The site on this Klebsiella glycosyltransferase family 2 protein posed a mixed chemical problem. It combined a strand edge, with backbone groups available for pairing, a partly hydrophobic helix, and loops rich in charged and aromatic side chains. A 63-residue minibinder had to accommodate them all at once. Every structure and binding outcome described here was computed, not measured.

Target sequence: MNTTSVAIIMPVYNCQDTLDRAIKSVITQTYENWHLYIINDKSVDDLDNILGLYKDNEKISIIYNESNLGAAESRNVGLRLSYENVISFIDSDDSWYPDKLMIQMQSIQKGYDIVISNYRFISSIDNEVIYCKDEVSIDDFLKKKIRVCFSSLVHKRYDGLFFDKIGHEDFLYIYKLLLRHRKVKVEQKLLVDYYDTPGSLSNNKKKAAKWHYALLKKFTAKIK

Starting binder: MKSVEIRLRFKDEDGEEVDVRIYINPKRFNPEMFKRILKYSKLSDKEARALLRALKRRRRRKR

Modelled complex:
Amino acid sequence: MNTTSVAIIMPVYNCQDTLDRAIKSVITQTYENWHLYIINDKSVDDLDNILGLYKDNEKISIIYNESNLGAAESRNVGLRLSYENVISFIDSDDSWYPDKLMIQMQSIQKGYDIVISNYRFISSIDNEVIYCKDEVSIDDFLKKKIRVCFSSLVHKRYDGLFFDKIGHEDFLYIYKLLLRHRKVKVEQKLLVDYYDTPGSLSNNKKKAAKWHYALLKKFTAKIK
Amino acid sequence: MKSVEIRLRFKDEDGEEVDVRIYINPKRFNPEMFKRILKYSKLSDKEARALLRALKRRRRRKR
């Protein structure tokens, strides 16, 4: 019944305080047919003690980048090396609820290509459940009417799909995925605790406009 | 079972080199992973043969 394997891709950089929580949330999944790819992006904090606990686990592969490549390229390492037919991601500061993969893989088994879920947004000042729209259209996504928590994303593998290096790489990846896979299921269940890492993402309007322009330019080139 | 270390170098979409060390359960180092490594890596003949020998050695010792 639950025979389809899942590649779980976890980019890791200087996350000693949260890494073990993220890994344990994967290990305790009720869906068991997964393999976790941890990509350590040349961290300088004390991760080796934590990673040492898992290095002989048959369901975990640990990959060390020999230079700091960034999260997008680290995920690309995982995409290139994994061979499971279903892809999922988890950031090293996030946590999955125990039934996440079980619920989402049921939708994959029903023929959906892409499965996302509700999530809890947690920051120093905020703790709220984010409810995703039942329907995902490319137009709504481009207008930013739909937000996708990347740690909630599960999708069928599409060979050749990788992250780009132009900023907003999560947005562009999902956009490209929507262009190729159209059967989207939104699980109206809370499946992820998403933690907002202080200082990691710019809210500068000019910088955001520049990134949006770069995305539109790239999109226009692909359709022509 | 103890993990093995594999060193790989490959180029990304922009042609930049990606250099990694992989600690993996020998049962996971199988033909499907080998195909993925070959598809997305630029290995020398020597590196490819070494990787193939490691695959064959690991599988025989597990049987």

The starting binder paired its second strand with target residues Ile62 to Glu66 and laid its first helix across target Arg80 and Tyr83. Each mutant was made from the incumbent, the best binder so far, and compared with it.

## Mutant 1: Arg28Tyr

The Arg28Tyr variant looked, in prediction, like neither a better nor a worse binder than the starting design. This loop arginine had hydrogen-bonded to target His35, Tyr37 and Tyr83 and formed a salt bridge with Glu84. Tyrosine still lay against His35 and Tyr83 and hydrogen-bonded to Tyr37 and Glu84, suggesting that the charge was dispensable. The incumbent stayed.

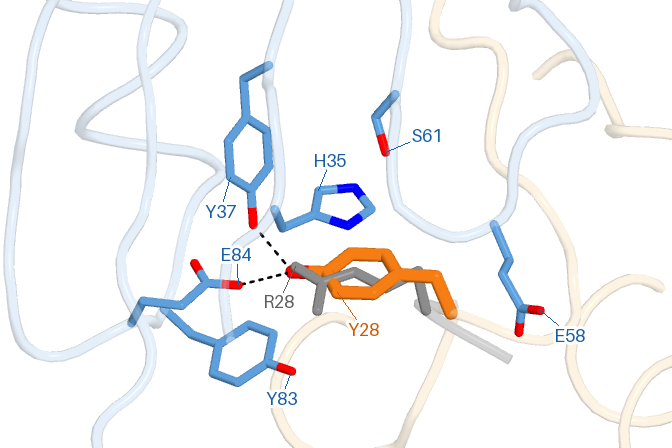
Arg28Tyr near target His35, Tyr37, Tyr83 and Glu84, with the old side chain gray, the new one orange and target residues blue. Here and below, any dashes link polar atoms that lie close in one sampled model; the discussion ignores those that don't recur across predictions.

## Mutant 2: Arg21Tyr

Modelling placed Arg21Tyr level with the incumbent, and it was not kept. This second-strand position retained its backbone pairing with target Tyr64 and its contact with Tyr64 and Glu66. The salt bridge to Glu66 disappeared, but binder Arg7 formed one instead, perhaps compensating.

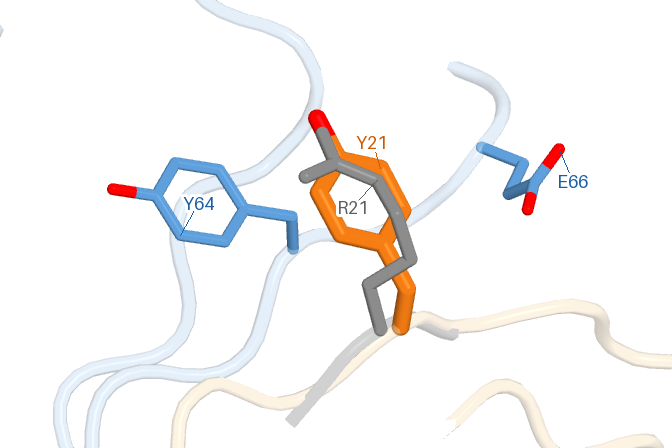
Arg21Tyr beside target Tyr64 and Glu66.

## Mutant 3: Arg28His

As a variant of the incumbent, Arg28His was a stronger predicted binder, and it took over. Histidine hydrogen-bonded to all four target partners, His35, Tyr37, Tyr83 and Glu84, where tyrosine had bonded to only two. A compact ring able to donate and accept hydrogen bonds probably suited this polar, aromatic cluster. Binder Met33 and Ile37 also gained contact with target Leu81.

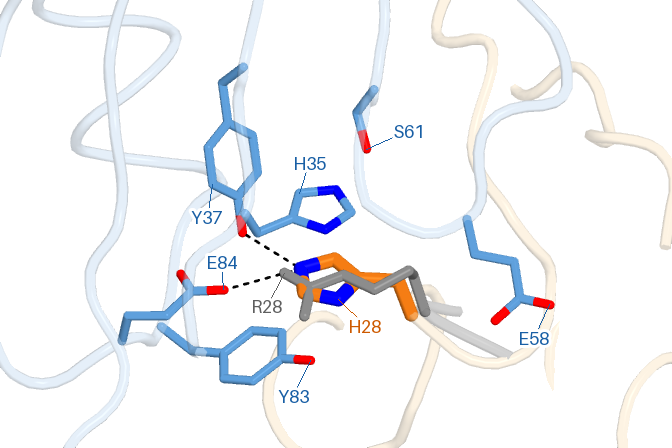
Arg28His among target His35, Tyr37, Tyr83 and Glu84.

## Mutant 4: Asn25Arg

The Asn25Arg variant looked like a far worse binder in the model and was dropped. The loop asparagine had rested against target Glu58, whereas arginine reached to the backbone of Asp56. Binder Ser3 lost its backbone hydrogen bond to that aspartate, and binder His28 its bond to target Glu84. The long side chain may have disrupted its neighbours' interactions.

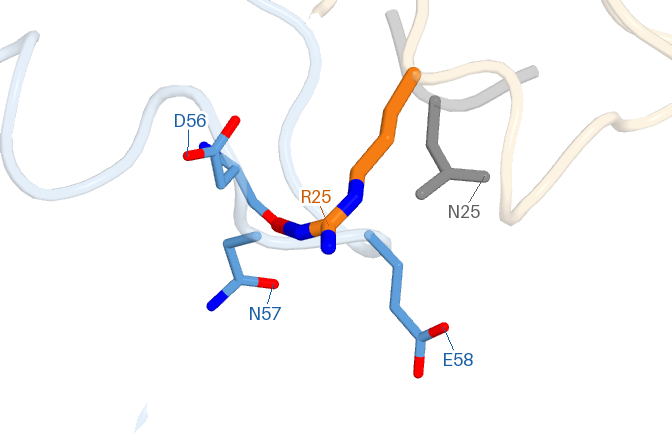
Asn25Arg beside target Asp56, Asn57 and Glu58.

## Mutant 5: Glu32Trp

Prediction put Glu32Trp below the incumbent, which remained. Both side chains at this first-helix position lay against target Tyr83, so the large ring found no new partner. The contacts did not explain the decline.

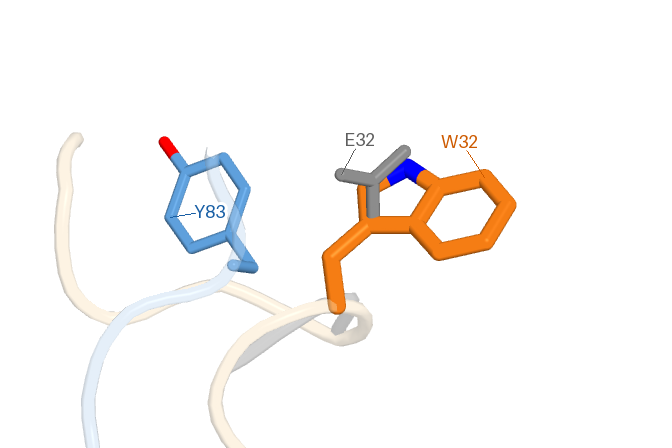
Glu32Trp next to target Tyr83.

## Mutant 6: Arg21Thr and Asn25His

With Arg21Thr and Asn25His together, the design was a stronger predicted binder and became the incumbent. Threonine, which favors strands, kept the backbone pairing with target Tyr64 and replaced the Glu66 salt bridge with a hydrogen bond. Histidine retained contact with target Glu58 and added Asn57, while binder Lys27 gained a salt bridge to Glu58. Neither substitution was tested alone, so the credit could not be divided.

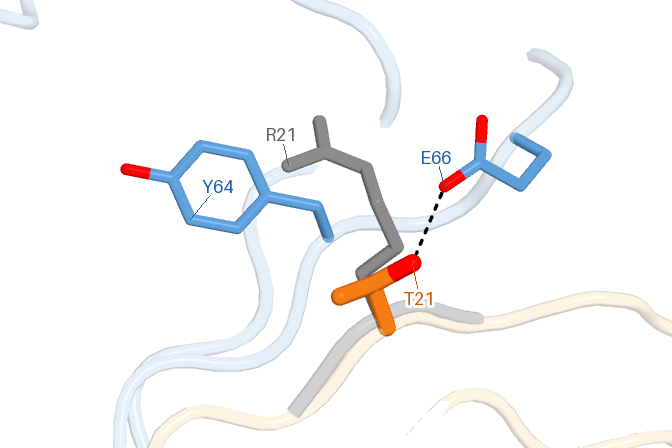
Arg21Thr beside target Tyr64 and Glu66.

## Mutant 7: Tyr23Val and His25Lys

The variant carrying Tyr23Val and His25Lys looked like a far worse binder in prediction and was discarded. Valine preserved the strand pairing with target Ile62 but lost contact with Lys55. Lysine left target Asn57 and Glu58 for a salt bridge with Asp56, and binder Ser3 again lost its backbone bond to Asp56. The resemblance to Asn25Arg cast suspicion on the long cation, although valine may have contributed.

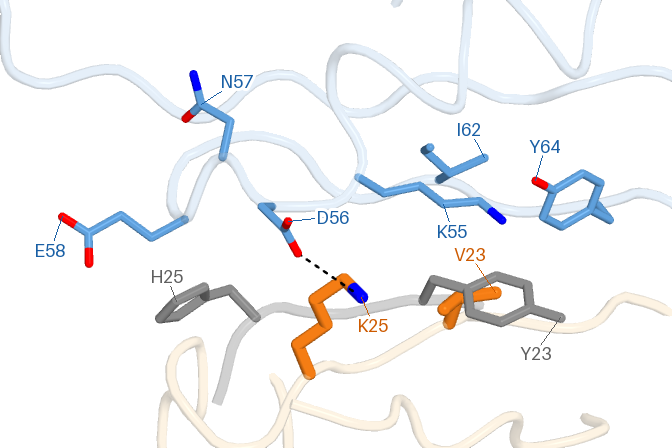
Tyr23Val and His25Lys near target Lys55, Asp56, Glu58, Ile62 and Tyr64.

## Mutant 8: Arg7His

Modelling ranked Arg7His level with the incumbent, so it was not adopted. Neither side chain at this first-strand position made steady contact with the target, which probably left little to gain or lose.

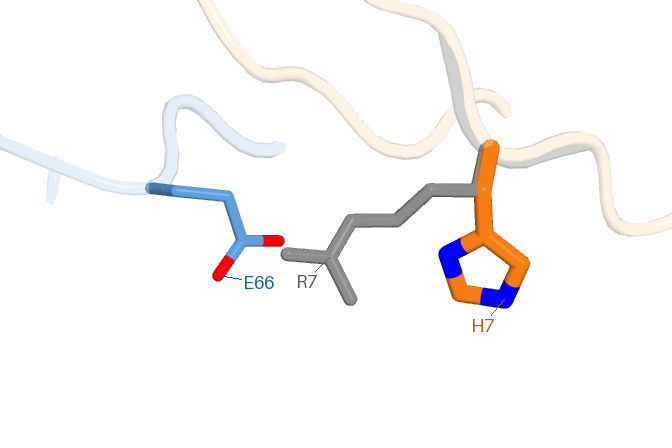
Arg7His with target Glu66.

## Mutant 9: Asn30Leu

As a variant of the incumbent, Asn30Leu was a weaker predicted binder and was rejected. The loop asparagine had hydrogen-bonded to target Tyr83. Leucine, similar in size but nonpolar, only grazed that residue, apparently giving up a useful bond without a hydrophobic return.

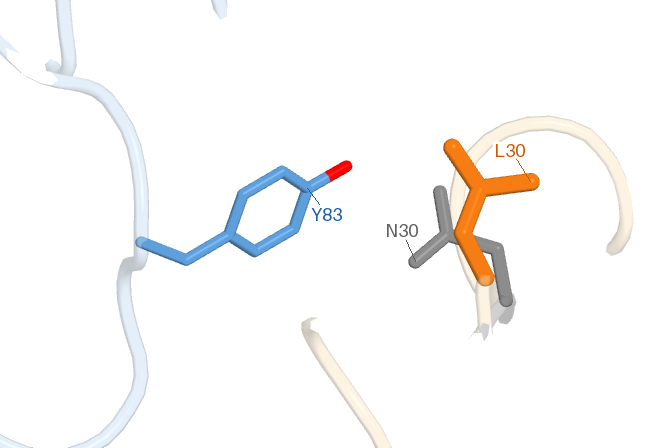
Asn30Leu beside target Tyr83.

## Mutant 10: Ile22Tyr

The Ile22Tyr variant looked neither better nor worse in the model, and the incumbent stayed. Isoleucine, in the second strand, had touched target Ile63. Tyrosine also reached Ser61 and Leu81 and hydrogen-bonded to the Leu81 backbone, but these extra contacts brought no predicted benefit.

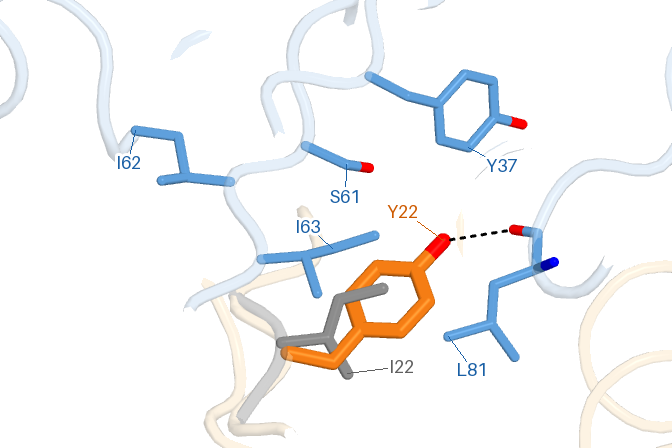
Ile22Tyr among target Ser61, Ile63 and Leu81.

## Mutant 11: Lys11Val

Prediction placed Lys11Val above the incumbent, and it was carried forward. Both side chains merely brushed target Arg80, so direct contact did not explain the gain. Valine may have steadied the first strand, or removed a positive charge unwelcome near that arginine. Elsewhere, binder Glu16 gained a salt bridge to target Lys165, and binder Met33 and Ile37 recovered contacts with target Leu81 that had lapsed in mutant 6.

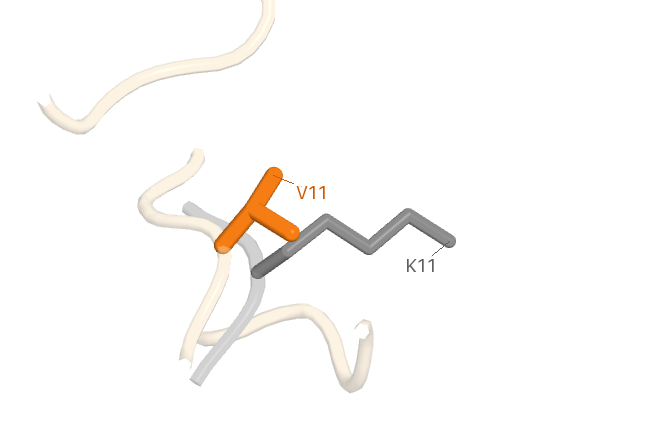
Lys11Val, with no target residue close enough to be drawn.

## Mutant 12: Tyr23Phe

Tyr23Phe was predicted to bind as effectively as the incumbent and was not retained. Phenylalanine preserved the backbone pairing with target Ile62 and the contact with Tyr64, and also touched Lys55. The tyrosine hydroxyl therefore seemed unnecessary.

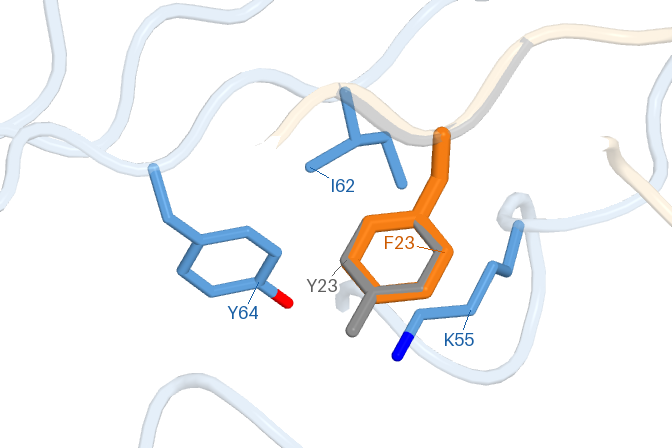
Tyr23Phe near target Lys55, Ile62 and Tyr64.

## Mutant 13: Ser3Asp

The Ser3Asp variant looked like a far worse binder in the model and was dropped. Serine, in the N-terminal loop, had held target Asp56 through backbone and side-chain hydrogen bonds. Aspartate lost both and scarcely reached target Tyr64. The binder shifted, and its Phe10 left target Val77 and Leu81. Repulsion between the two aspartates was a plausible cause.

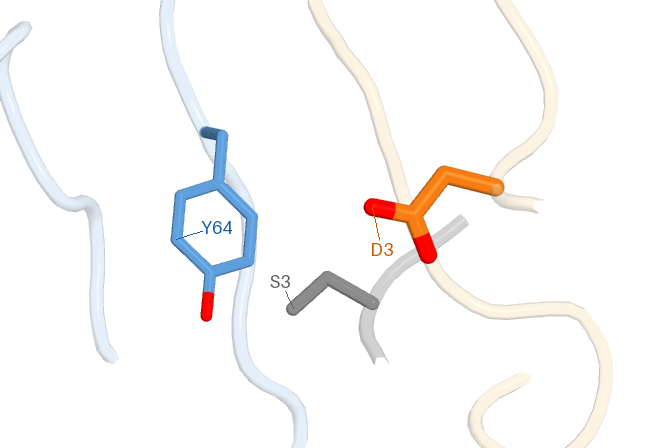
Ser3Asp near target Tyr64, with the old binder laid onto the new pose.

## Mutant 14: Phe10Arg

Modelling put Phe10Arg far below the incumbent, which stood. The first-strand phenylalanine had nestled against target Val77, Arg80 and Leu81. Arginine gained a salt bridge to Glu73 but lost Leu81 and brought its charge close to Arg80, while binder Val20 lost contact with target Val77. An ion pair was apparently a poor exchange for covering this hydrophobic patch.

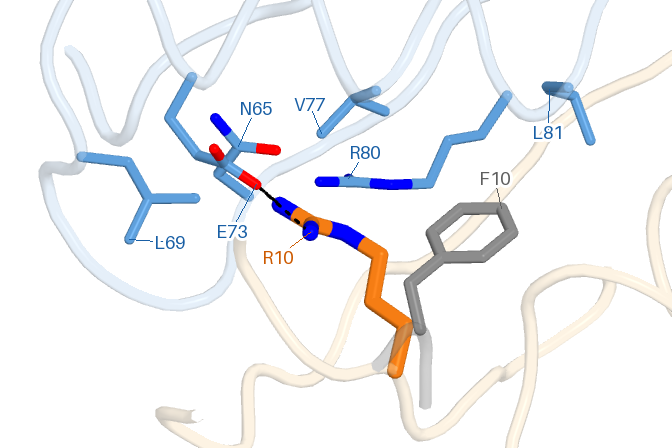
Phe10Arg among target Glu73, Val77, Arg80 and Leu81.

## Mutant 15: Tyr23Phe and Lys39Arg

Combining Tyr23Phe with Lys39Arg gave an equally effective predicted binder, and neither was kept. Phenylalanine maintained the contacts with target Ile62 and Tyr64. In the first helix, arginine reproduced lysine's salt bridge to target Asp159, although binder Tyr40 lost its hydrogen bond there. Either cation seemed adequate.

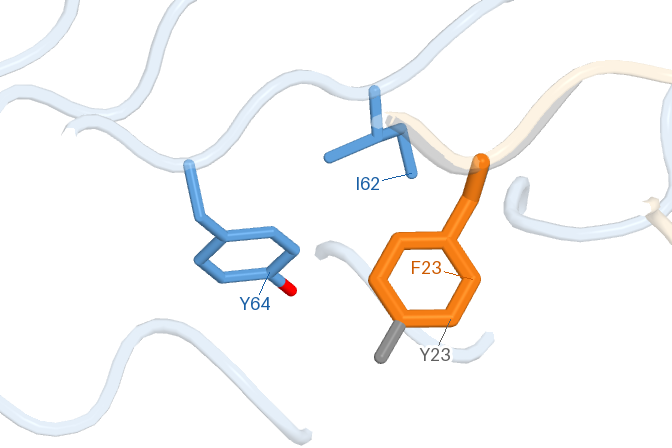
Tyr23Phe beside target Ile62 and Tyr64.

## Mutant 16: Arg36Tyr

The Arg36Tyr variant looked like a far worse binder in prediction and was rejected. From the first helix, arginine had hydrogen-bonded to the backbone of target Leu79, Arg80 and Ser82 and formed a salt bridge with Asp159. Tyrosine managed only contact with Tyr83 and a hydrogen bond to Asp159. Carbonyls exposed at a helix end suit a cation with several donors, a role that one hydroxyl probably could not fill.

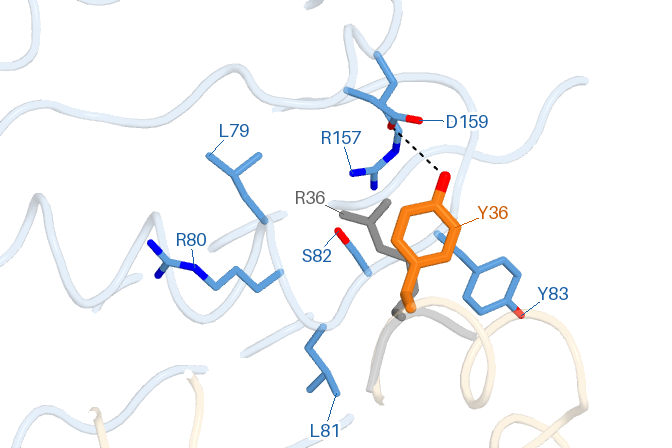
Arg36Tyr among target Leu79, Arg80, Ser82, Tyr83 and Asp159.

## Mutant 17: Tyr23Phe and Leu52Arg

Modelling placed Tyr23Phe with Leu52Arg level with the incumbent, which stayed. Phenylalanine made the same contacts as in mutant 12, and position 52, in the second helix, had no lasting target contact as either leucine or arginine.

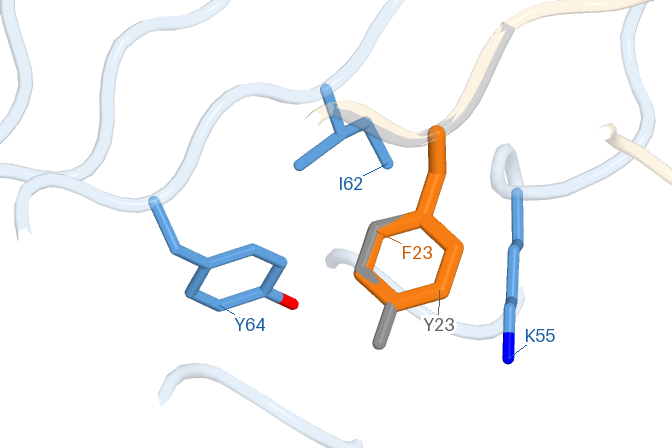
Tyr23Phe near target Lys55, Ile62 and Tyr64.

## What the predictions favored

The best design was mutant 11, carrying Lys11Val, Arg21Thr, Asn25His and Arg28His. It was predicted to bind far better than the start, with a confidently modelled interface.

Final binder: MKSVEIRLRFVDEDGEEVDVTIYIHPKHFNPEMFKRILKYSKLSDKEARALLRALKRRRRRKR

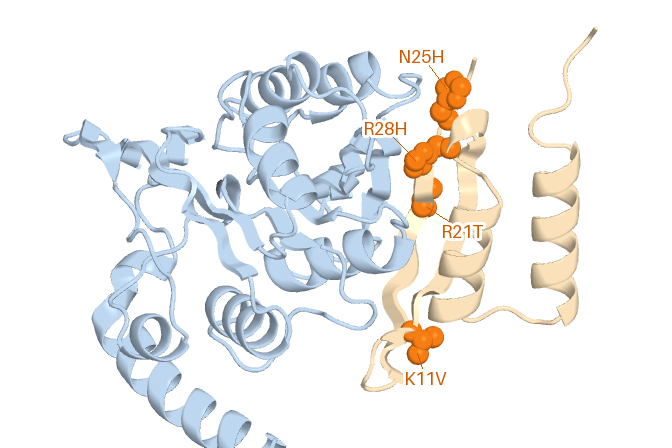
The final complex, with the target pale blue, the binder pale orange and side chains that differ from the start as orange spheres.

The favored binder paired residues 19, 21 and 23 with the target's strand edge and covered target Val77 and Leu81 with hydrophobic side chains, notably Phe10. It needed the multiple donors of Arg36 at the end of the target helix, and small, neutral Ser3 at target Asp56. Around target Tyr83, the predictions preferred hydrogen-bonding His28 and Asn30. They also favored valine at binder position 11 and, as a pair, Thr21 and His25. Either tyrosine or phenylalanine served at 23, and either lysine or arginine at 39.

The predictions argued against an acid at binder position 3, a cation at 10, tyrosine at 36, leucine at 30, tryptophan at 32 and long cations at 25. New salt bridges did not rescue mutants that disturbed the hydrophobic patch or the hydrogen bonds to target Asp56.